# Side-chain replacements in a nanobody against a SpoVG family protein

The target was a SpoVG family protein from Candidatus Saccharibacteria, and the sequence used may represent one domain of it.

Target sequence: MTVSEVNITPVKPTDGLVAFANCVIDGQLYVGSLGVHQLLNGTGYRITYPTKRIGSRQLNYFHPVTKEAGKLIEQAVVAKCIELFERSDEQYDRHSKTTHTRT

Starting nanobody (VHH) sequence: QVQLVESGGGVVQPGRSLRLSCAASGSISDIVIEGWYRQAPGKQRELVASIINALNKINYADSVKGRFTISRDNSKNTMYLQMNSLKPEDTAVYYCYAYYVESDPDDYLKVYSYWGQGTQVTVSS

Structure prediction before any mutation:
């Protein structure tokens, strides 16, 4: 499975939600309205799939059916978020658990 | 724990080539982005080239496009930057870097970055 054409649309942060994402699966299926949630300290992301309410239940419009597919989508979206949000020298110098420090 | 070690820097004349290497120690199964930054004296660090592994995409800074080529050898766990047609403006300390992710129990992908110590490239006559 390939993930391509990843697009990130930033929004006003609300309860960790910082963006929506969309992408194309296998060059054939558009999936959109993926929620991008970022930890307040900026060290992590969580990707959510869109839901609708049916009675008292919240149901996904779509979701991965294998752990591998879910991992590929999440990694692709997070990689794009890193590219867009974490490019400044200040963020790169201070955002890390690496043992190498740049002054 | 991962360490990145750059090599291949040096002093060369304009128009010559160098190949930088970035060897990774340890097991890195979830690298999502890797590449090279450079920093010249008195300037901000700038992206030179990157591989976005999850998207099978390579990016180059406009100033190096067509002259530099980034690649990876998975069997050696080593990333390369081939630098051709070097110019005095390419003089900088070159750093390799990698972002990797690790899942936690709360379904967050934690982002970690690793940076090498840098290798000096000097292009002068």
């Amino acid at each position: 499975m390939t993930v391509s054409e990843v697009n990130i649309t930033p929004v006003k942060p609300t309860d960790g939600l910082v963006a929506f994402a969309n992408c194309v699966i296998d060059g054939q299926l558009y999936v959109g309205s993926l929620g991008v949630h970022q930890l307040l300290n900026g060290t992590g992301y969580r990707i959510t799939y869109p839901t609708k309410r049916i009675g008292s239940r919240q149901l996904n419009y779509f979701h991965p059916v294998t752990k591998e597919a879910g991992k590929l989508i999440e990694q692709a979206v997070v990689a794009k978020c890193i590219e867009l949000f974490e490019r400044s020298d200040e963020q790169y110098d201070r955002h890390s658990k690496t043992t190498h420090t740049r002054t | 724990q991962v360490q990145l070690v750059e090599s291949g820097g040096g002093v060369v004349q304009p128009g010559r080539s160098l190949r930088l290497s970035c060897a990774a120690s340890g097991s890195i199964s979830d690298i999502v982005i890797e590449g090279w930054y450079r920093q010249a004296p008195g300037k901000q660090r700038e992206l030179v080239a990157s591989i976005i592994n999850a998207l099978n995409k390579i990016n180059y800074a406009d100033s190096v496009k067509g002259r530099f080529t980034i690649s990876r050898d998975n069997s050696k766990n080593t990333m390369y930057l081939q630098m051709n047609s070097l110019k005095p403006e390419d003089t900088a300390v070159y750093y390799c870097y990698a972002y990797y992710v690790e899942s936690d129990p709360d379904d967050y992908l934690k982002v970690y970055s690793y940076w090498g110590q840098g290798t000096q490239v000097t292009v002068s006559s």

The target's site combined a helical surface running from Lys67 to Glu83, a strand formed by Gly44, Tyr45 and Arg46, and loop residues including Leu39, Thr43 and Glu86. Residues are numbered sequentially along each chain, not by an antibody scheme.

None of these nanobodies was made or assayed, so every structure and binding effect is a prediction. Each variant was built from, and compared with, the best design up to that point, called the parent. All replacements were in the binder's CDR loops.

## 1. p.Tyr108Pro + p.Tyr112Gln

In CDR3, Tyr108 lay against target Leu39, Tyr45 and Arg46, while Tyr112 had no lasting contact. Computed binding went down, and the starting design remained the parent. No reliable pose emerged. Proline may have constrained the loop beside the target's strand, although the glutamine could also have contributed.

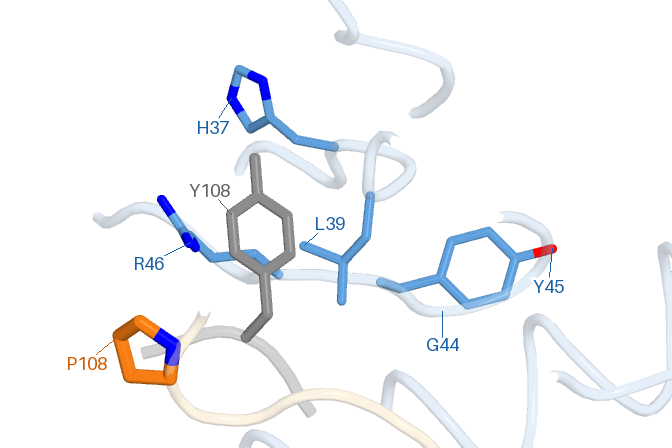
The p.Tyr108Pro replacement near target Leu39, Tyr45 and Arg46, with the old side chain gray, the new one orange and target residues blue. These views use one predicted model apiece and draw its polar contacts as dashes; only those that persist from model to model count as bonds in the text.

## 2. p.Ile52Phe + p.Asn59Ser + p.Leu109Arg

From CDR2, Ile52 touched target Glu83 and Asn59 hydrogen-bonded to it. CDR3's Leu109 paired its backbone with target Tyr45 and rested on Glu74 and Val78. The variant scored below the parent and could not be placed with confidence. A charge beside target Val78 or a shortened hydrogen-bonding side chain might each have been costly.

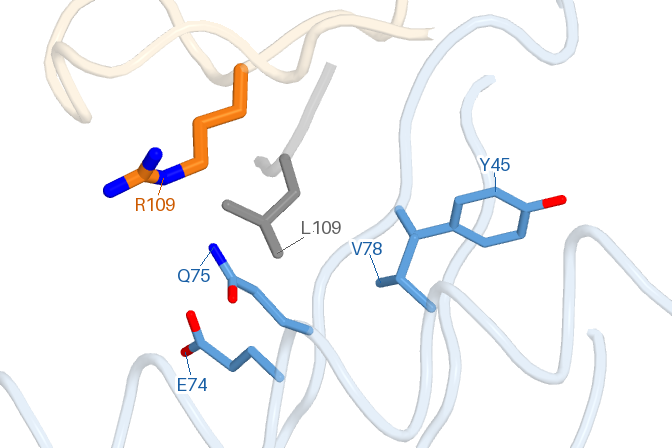
The p.Leu109Arg replacement, overlaid on the parent's pose, with target Tyr45, Glu74 and Val78.

## 3. p.Tyr99Asn + p.Asp107Thr + p.Val111Pro

Within CDR3, Tyr99 covered target Ile82, and Asp107 grazed Tyr45 and Arg46. Binder Val111 shared a backbone hydrogen bond with target Thr43 and contacted Tyr45 and Ile82. These replacements were predicted to destabilize the complex, leaving its arrangement uncertain. Proline lacks a backbone NH and asparagine offers little nonpolar surface, so either could have been responsible.

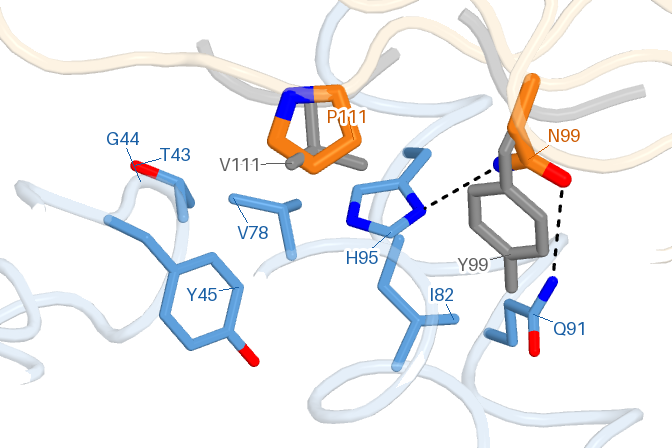
The p.Val111Pro and p.Tyr99Asn replacements with target Thr43, Tyr45 and Ile82.

## 4. p.Tyr108Met + p.Leu109Asp

Binder Tyr108 leaned on target Leu39 and the strand, and Leu109 reached Glu74 and Val78. The pair was expected to hurt binding, and no trustworthy pose was found. Aspartate could have been repelled by target Glu74 while packing poorly on Val78, but its effect was not isolated.

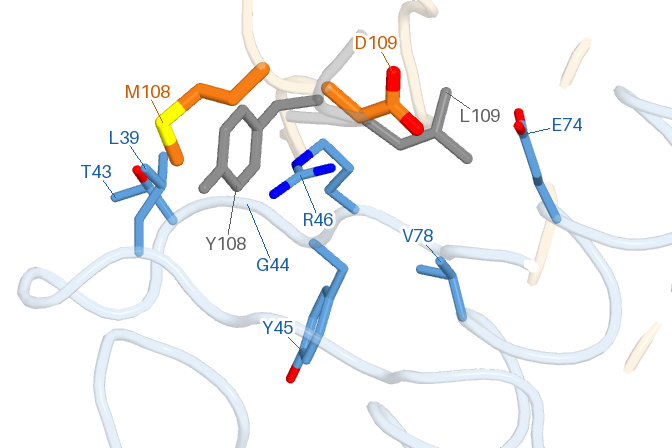
The p.Leu109Asp and p.Tyr108Met replacements, overlaid on the parent's pose, with target Leu39, Tyr45, Glu74 and Val78.

## 5. p.Tyr108Arg + p.Tyr114Phe

Binder Tyr108 spanned target Leu39, Tyr45 and Arg46, whereas Tyr114, also in CDR3, had no regular partner. Computed binding stayed about level, and the parent was kept. Arg108 retained only target Leu39, and Phe114 remained unengaged. In a shifted pose, binder Leu55 gained target Ala79 and Leu109 gained Ile47, while Lys110 lost Leu39. The ring at binder position 108 appeared dispensable.

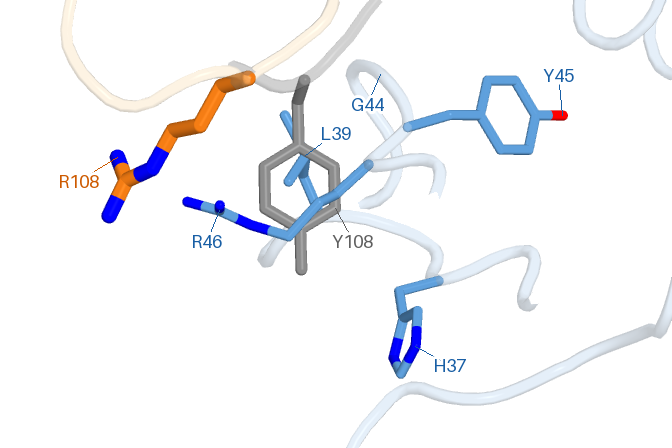
The p.Tyr108Arg replacement with target Leu39, Tyr45 and Arg46.

## 6. p.Val111Arg

Binder Val111 sat against target Tyr45 and Ile82, its backbone bonded to Thr43. This single replacement scored below the parent and yielded no dependable pose. A long, charged side chain probably fitted badly where compact valine had met nonpolar surface.

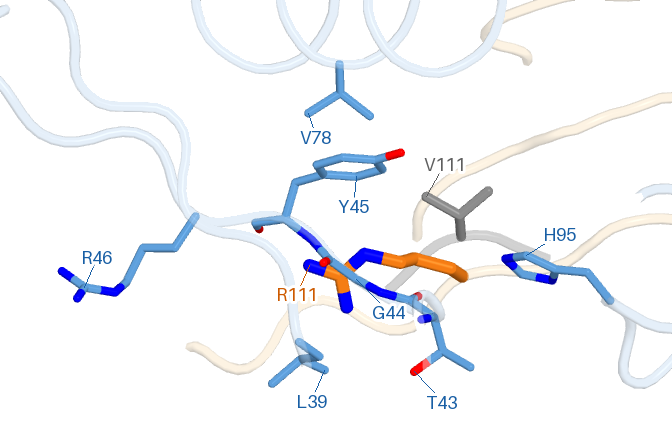
The p.Val111Arg replacement, overlaid on the parent's pose, with target Thr43, Tyr45 and Val78.

## 7. p.Ile52Arg + p.Tyr112Gln

Binder Ile52 rested on target Glu83, and Tyr112 had no consistent contact. Computed binding fell, and the pose became uncertain. Although arginine can pair with glutamate, a nearby opposite charge evidently guaranteed nothing. The glutamine, also present in variant 1, could equally have caused the loss.

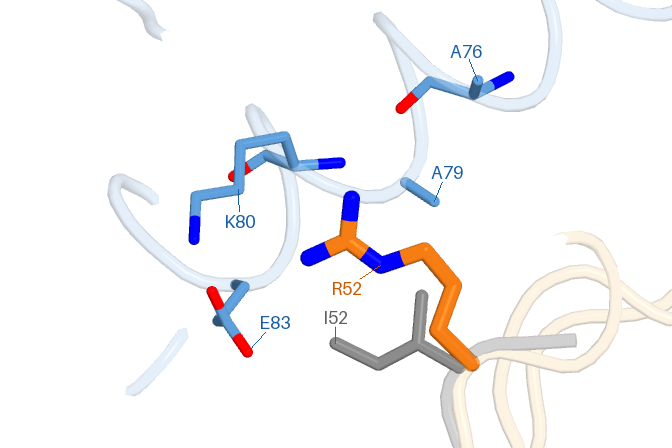
The p.Ile52Arg replacement, overlaid on the parent's pose, with target Ala79, Lys80 and Glu83.

## 8. p.Asp30Tyr + p.Ile52Lys + p.Asn59Arg

In CDR1, Asp30 formed a salt bridge with target Lys71 and a hydrogen bond with Gln75. Binder Ile52 and Asn59 both met target Glu83. The combination was predicted to destabilize the complex, with no convincing placement. It removed the salt bridge's acid and added positive charges not far from target Lys80, either of which might have mattered.

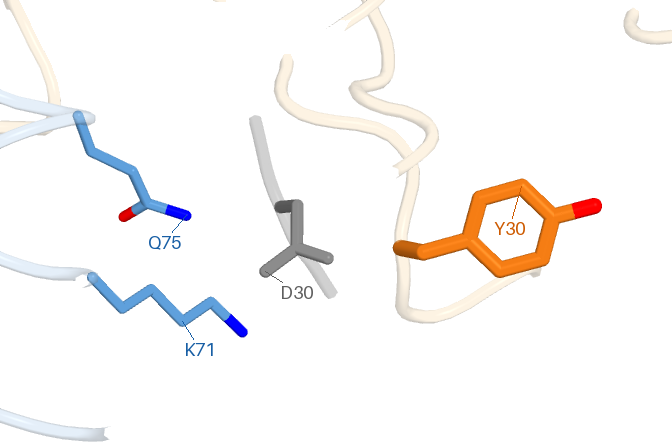
The p.Asp30Tyr replacement, overlaid on the parent's pose, with target Lys71 and Gln75.

## 9. p.Asp107Trp

Binder Asp107 only brushed target Tyr45 and Arg46. The variant scored about even with the parent and was not carried forward. Trp107 settled against target Arg46, suggesting that this peripheral position had room for a large ring but gained little from it.

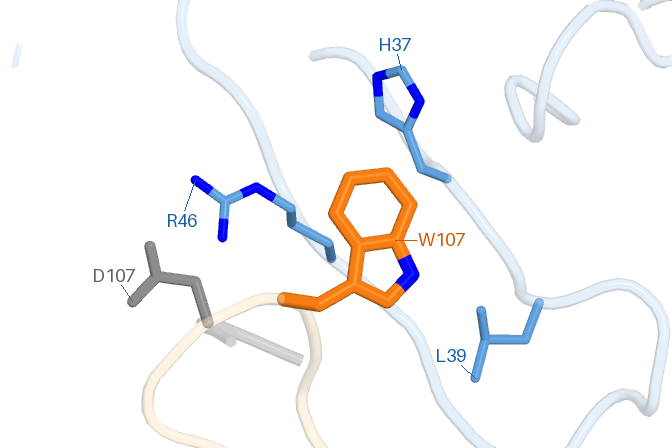
The p.Asp107Trp replacement with target Leu39 and Arg46, the parent overlaid on the new pose.

## 10. p.Tyr108Leu

The ring of binder Tyr108 contacted target Leu39, Tyr45 and Arg46. Leucine was expected to make little difference, so the parent stood. Leu108 touched target Leu39 and Gly44. As the pose moved, binder Tyr97 hydrogen-bonded to target Glu86, Leu109 packed against Tyr45, and Lys110 left Leu39. Gains and losses may have cancelled.

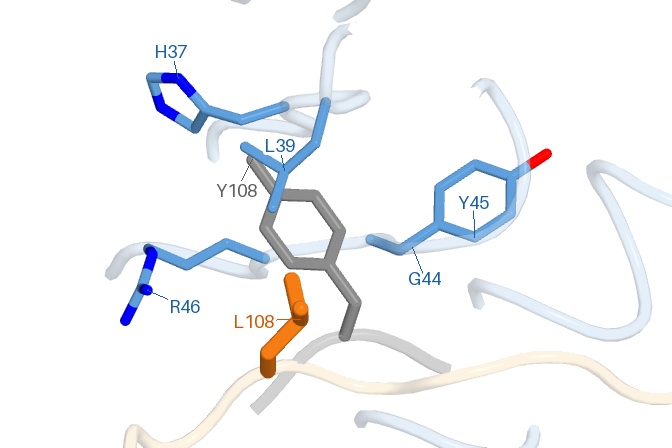
The p.Tyr108Leu replacement with target Leu39, Gly44 and Arg46.

## 11. p.Tyr108Asn

Here binder Tyr108, lying across target Leu39, Tyr45 and Arg46, gave way to a small polar residue. Computed binding went up, and this variant became the parent. Asn108 kept only target Leu39, while a shift in pose brought binder Val111 against target Gly44. These contacts did not clearly explain the gain, though asparagine may have suited the loop's shape.

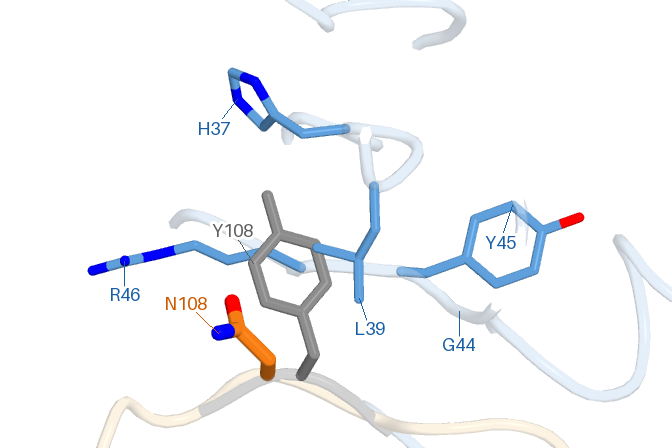
The p.Tyr108Asn replacement with target Leu39, Gly44 and Arg46.

## 12. p.Ala54Ile + p.Val101Ala + p.Lys110Pro

CDR2's Ala54 touched target Gln75. In CDR3, Val101 skimmed target Gln75 and Val78, and Lys110 lay on Leu39. The variant scored far below the parent, without a credible pose. Added bulk, a trimmed side chain and a stiffer backbone arrived together, so the cause could not be assigned.

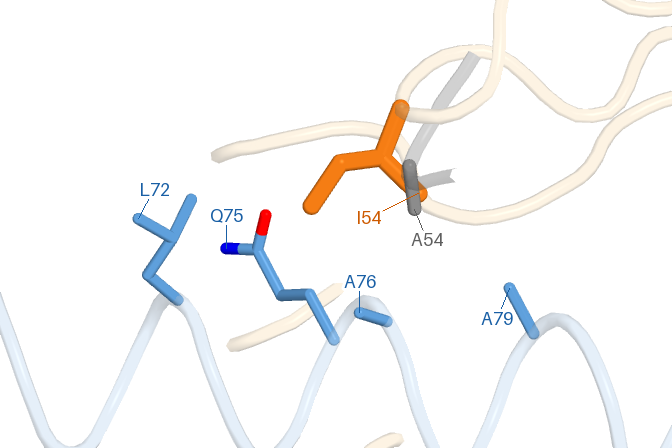
The p.Ala54Ile replacement with target Leu72, Gln75 and Ala76.

## 13. p.Ala54Phe + p.Leu55Val + p.Lys57Val

Along CDR2, Ala54 met target Gln75, and Leu55 contacted Val6, Ala76 and Lys80. Binder Lys57 formed a salt bridge with target Glu83, despite lying near the like-charged Lys80. Computed binding dropped sharply, and no pose was well supported. Loss of the salt bridge or crowding of the helix by phenylalanine were both plausible causes.

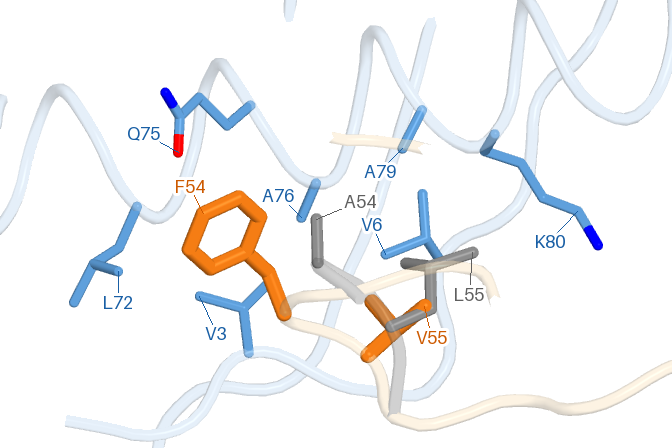
The p.Leu55Val and p.Ala54Phe replacements, overlaid on the parent's pose, with target Val6, Gln75, Ala76 and Lys80.

## 14. p.Leu109Tyr

Binder Leu109 bonded through its backbone to target Tyr45, and its side chain nestled among Tyr45, Ile47 and Glu74. Tyrosine was expected to hurt binding substantially, and the complex could not be modelled reliably. With the loop as it lay in this parent, the ring probably lacked room.

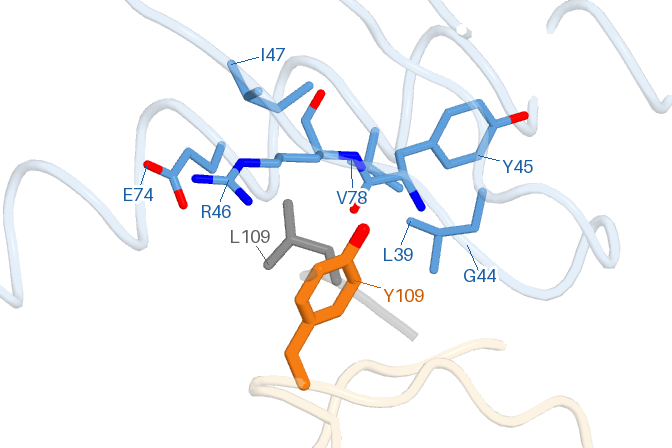
The p.Leu109Tyr replacement, overlaid on the parent's pose, with target Tyr45, Ile47 and Glu74.

## 15. p.Ala54Ile + p.Ser113Lys

Binder Ala54 rested on target Gln75, and CDR3's Ser113 made only glancing contact with target Thr98. The pair was predicted to stabilize the complex greatly, and both replacements entered the parent.

Ile54 packed against target Leu72 and Ala76, and Lys113 formed a salt bridge with target Glu86. Binder Ser29 gained a hydrogen bond to target Lys71, while Ile52 lost Glu83. Nonpolar packing and charge pairing may both have helped. Isoleucine alone now seemed an unlikely explanation for variant 12.

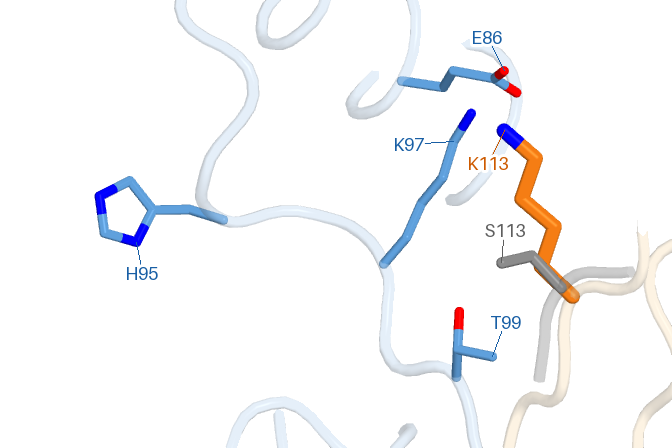
The p.Ser113Lys replacement with target Glu86, His95 and Lys97.

## 16. p.Ser27Ile + p.Tyr99Gln + p.Asp106Leu

CDR1's Ser27 had no stable contact. In CDR3, Tyr99 packed against target Ile82 and Glu86 and hydrogen-bonded to the latter, while Asp106 made a backbone hydrogen bond to target Arg46. This variant scored far below the parent and had no reliable pose. As in variant 3, losing the ring over target Ile82 was a plausible cause, but other replacements accompanied it.

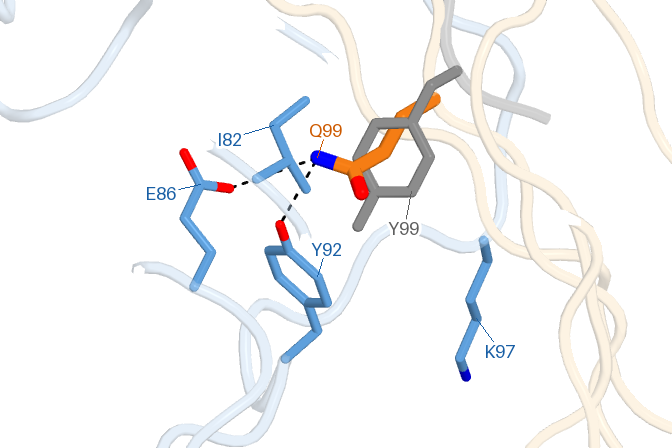
The p.Tyr99Gln replacement with target Ile82 and Glu86.

## 17. p.Asp107Gly + p.Leu109Tyr + p.Lys110Pro

Binder Asp107 lightly touched target Arg46. Binder Leu109 paired its backbone with target Tyr45 and contacted Glu74 and Val78, while Lys110 lay on Leu39 and Thr43. Computed binding rose, and all three replacements were carried forward.

The pose shifted, placing Tyr109 on the helix against target Lys67, Gly70, Lys71 and Glu74. Gly107 had no lasting contact, and Pro110 merely grazed the target. The backbone bonds to target Tyr45 and Thr43 passed to binder Val111 and Lys113, respectively. Binder Ile31 gained a backbone hydrogen bond to target Gln75, Ile52 regained Glu83, and Tyr99 reached Tyr45. Binder Ser29, Ile33 and Leu55 lost target Lys71, Ala79 and Val6, respectively.

Flexible glycine and rigid proline may have reshaped the loop, giving tyrosine the room it seemed to lack in variant 14, although the parent also differed.

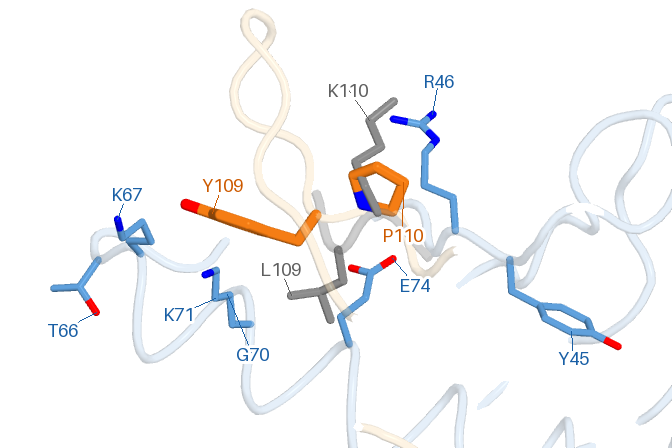
The p.Leu109Tyr and p.Lys110Pro replacements with target Tyr45, Lys67, Lys71 and Glu74, the parent overlaid on the new pose.

## 18. p.Lys57Ser + p.Val101Ala

Binder Lys57 formed a salt bridge with target Glu83, and Val101 packed against Lys71, Glu74 and Gln75. Computed binding went down steeply, and the parent was retained. Ser57 had no persistent contact, and Ala101 kept only target Gln75. Binder Asn108 also lost its hydrogen bond and packing with target Arg46, although Ser29 gained hydrogen bonds to Lys71. Shortening both side chains probably loosened the hold on the helix, in unknown proportions.

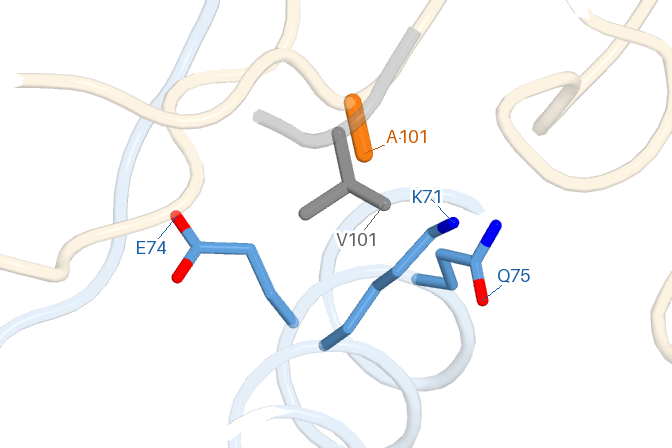
The p.Val101Ala replacement with target Lys71, Glu74 and Gln75.

## The resulting design and the target's preferences

Variant 17 was the best overall, scoring far above the starting design with a confidently predicted interface. It carried p.Ala54Ile + p.Asp107Gly + p.Tyr108Asn + p.Leu109Tyr + p.Lys110Pro + p.Ser113Lys.

Final nanobody sequence: QVQLVESGGGVVQPGRSLRLSCAASGSISDIVIEGWYRQAPGKQRELVASIINILNKINYADSVKGRFTISRDNSKNTMYLQMNSLKPEDTAVYYCYAYYVESDPDGNYPVYKYWGQGTQVTVSS

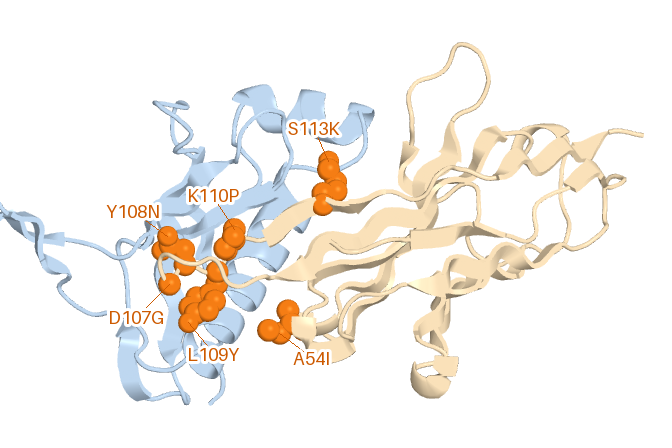
The whole final complex, with the target pale blue, the binder pale orange and side chains differing from the start as orange spheres.

Along the target's helical surface, the predictions favored nonpolar packing flanked by complementary charges. Binder Val32, Ile54 and Val101 surrounded target Gln75, Ile33 and Tyr99 covered Ile82, and Tyr109 lay by Gly70 and Lys71. An acid at binder position 30 paired with target Lys71, a base at 57 paired with Glu83, and Tyr99 hydrogen-bonded to Glu86.

Along the target's strand, they favored backbone pairing, from binder Val111 to target Tyr45 and from Lys113 to Thr43. The earlier Lys113 salt bridge was absent from the final interface. Small, polar asparagine was preferred at binder position 108, where it ended up hydrogen-bonded to target Arg46.

Among single replacements, the predictions argued against arginine at binder position 111 and against tyrosine at 109 in an otherwise unchanged parent. Combined replacements more tentatively warned against putting a charge at 109, removing the Tyr99 ring, shrinking Val101, or giving up the salt bridges made by Asp30 and Lys57.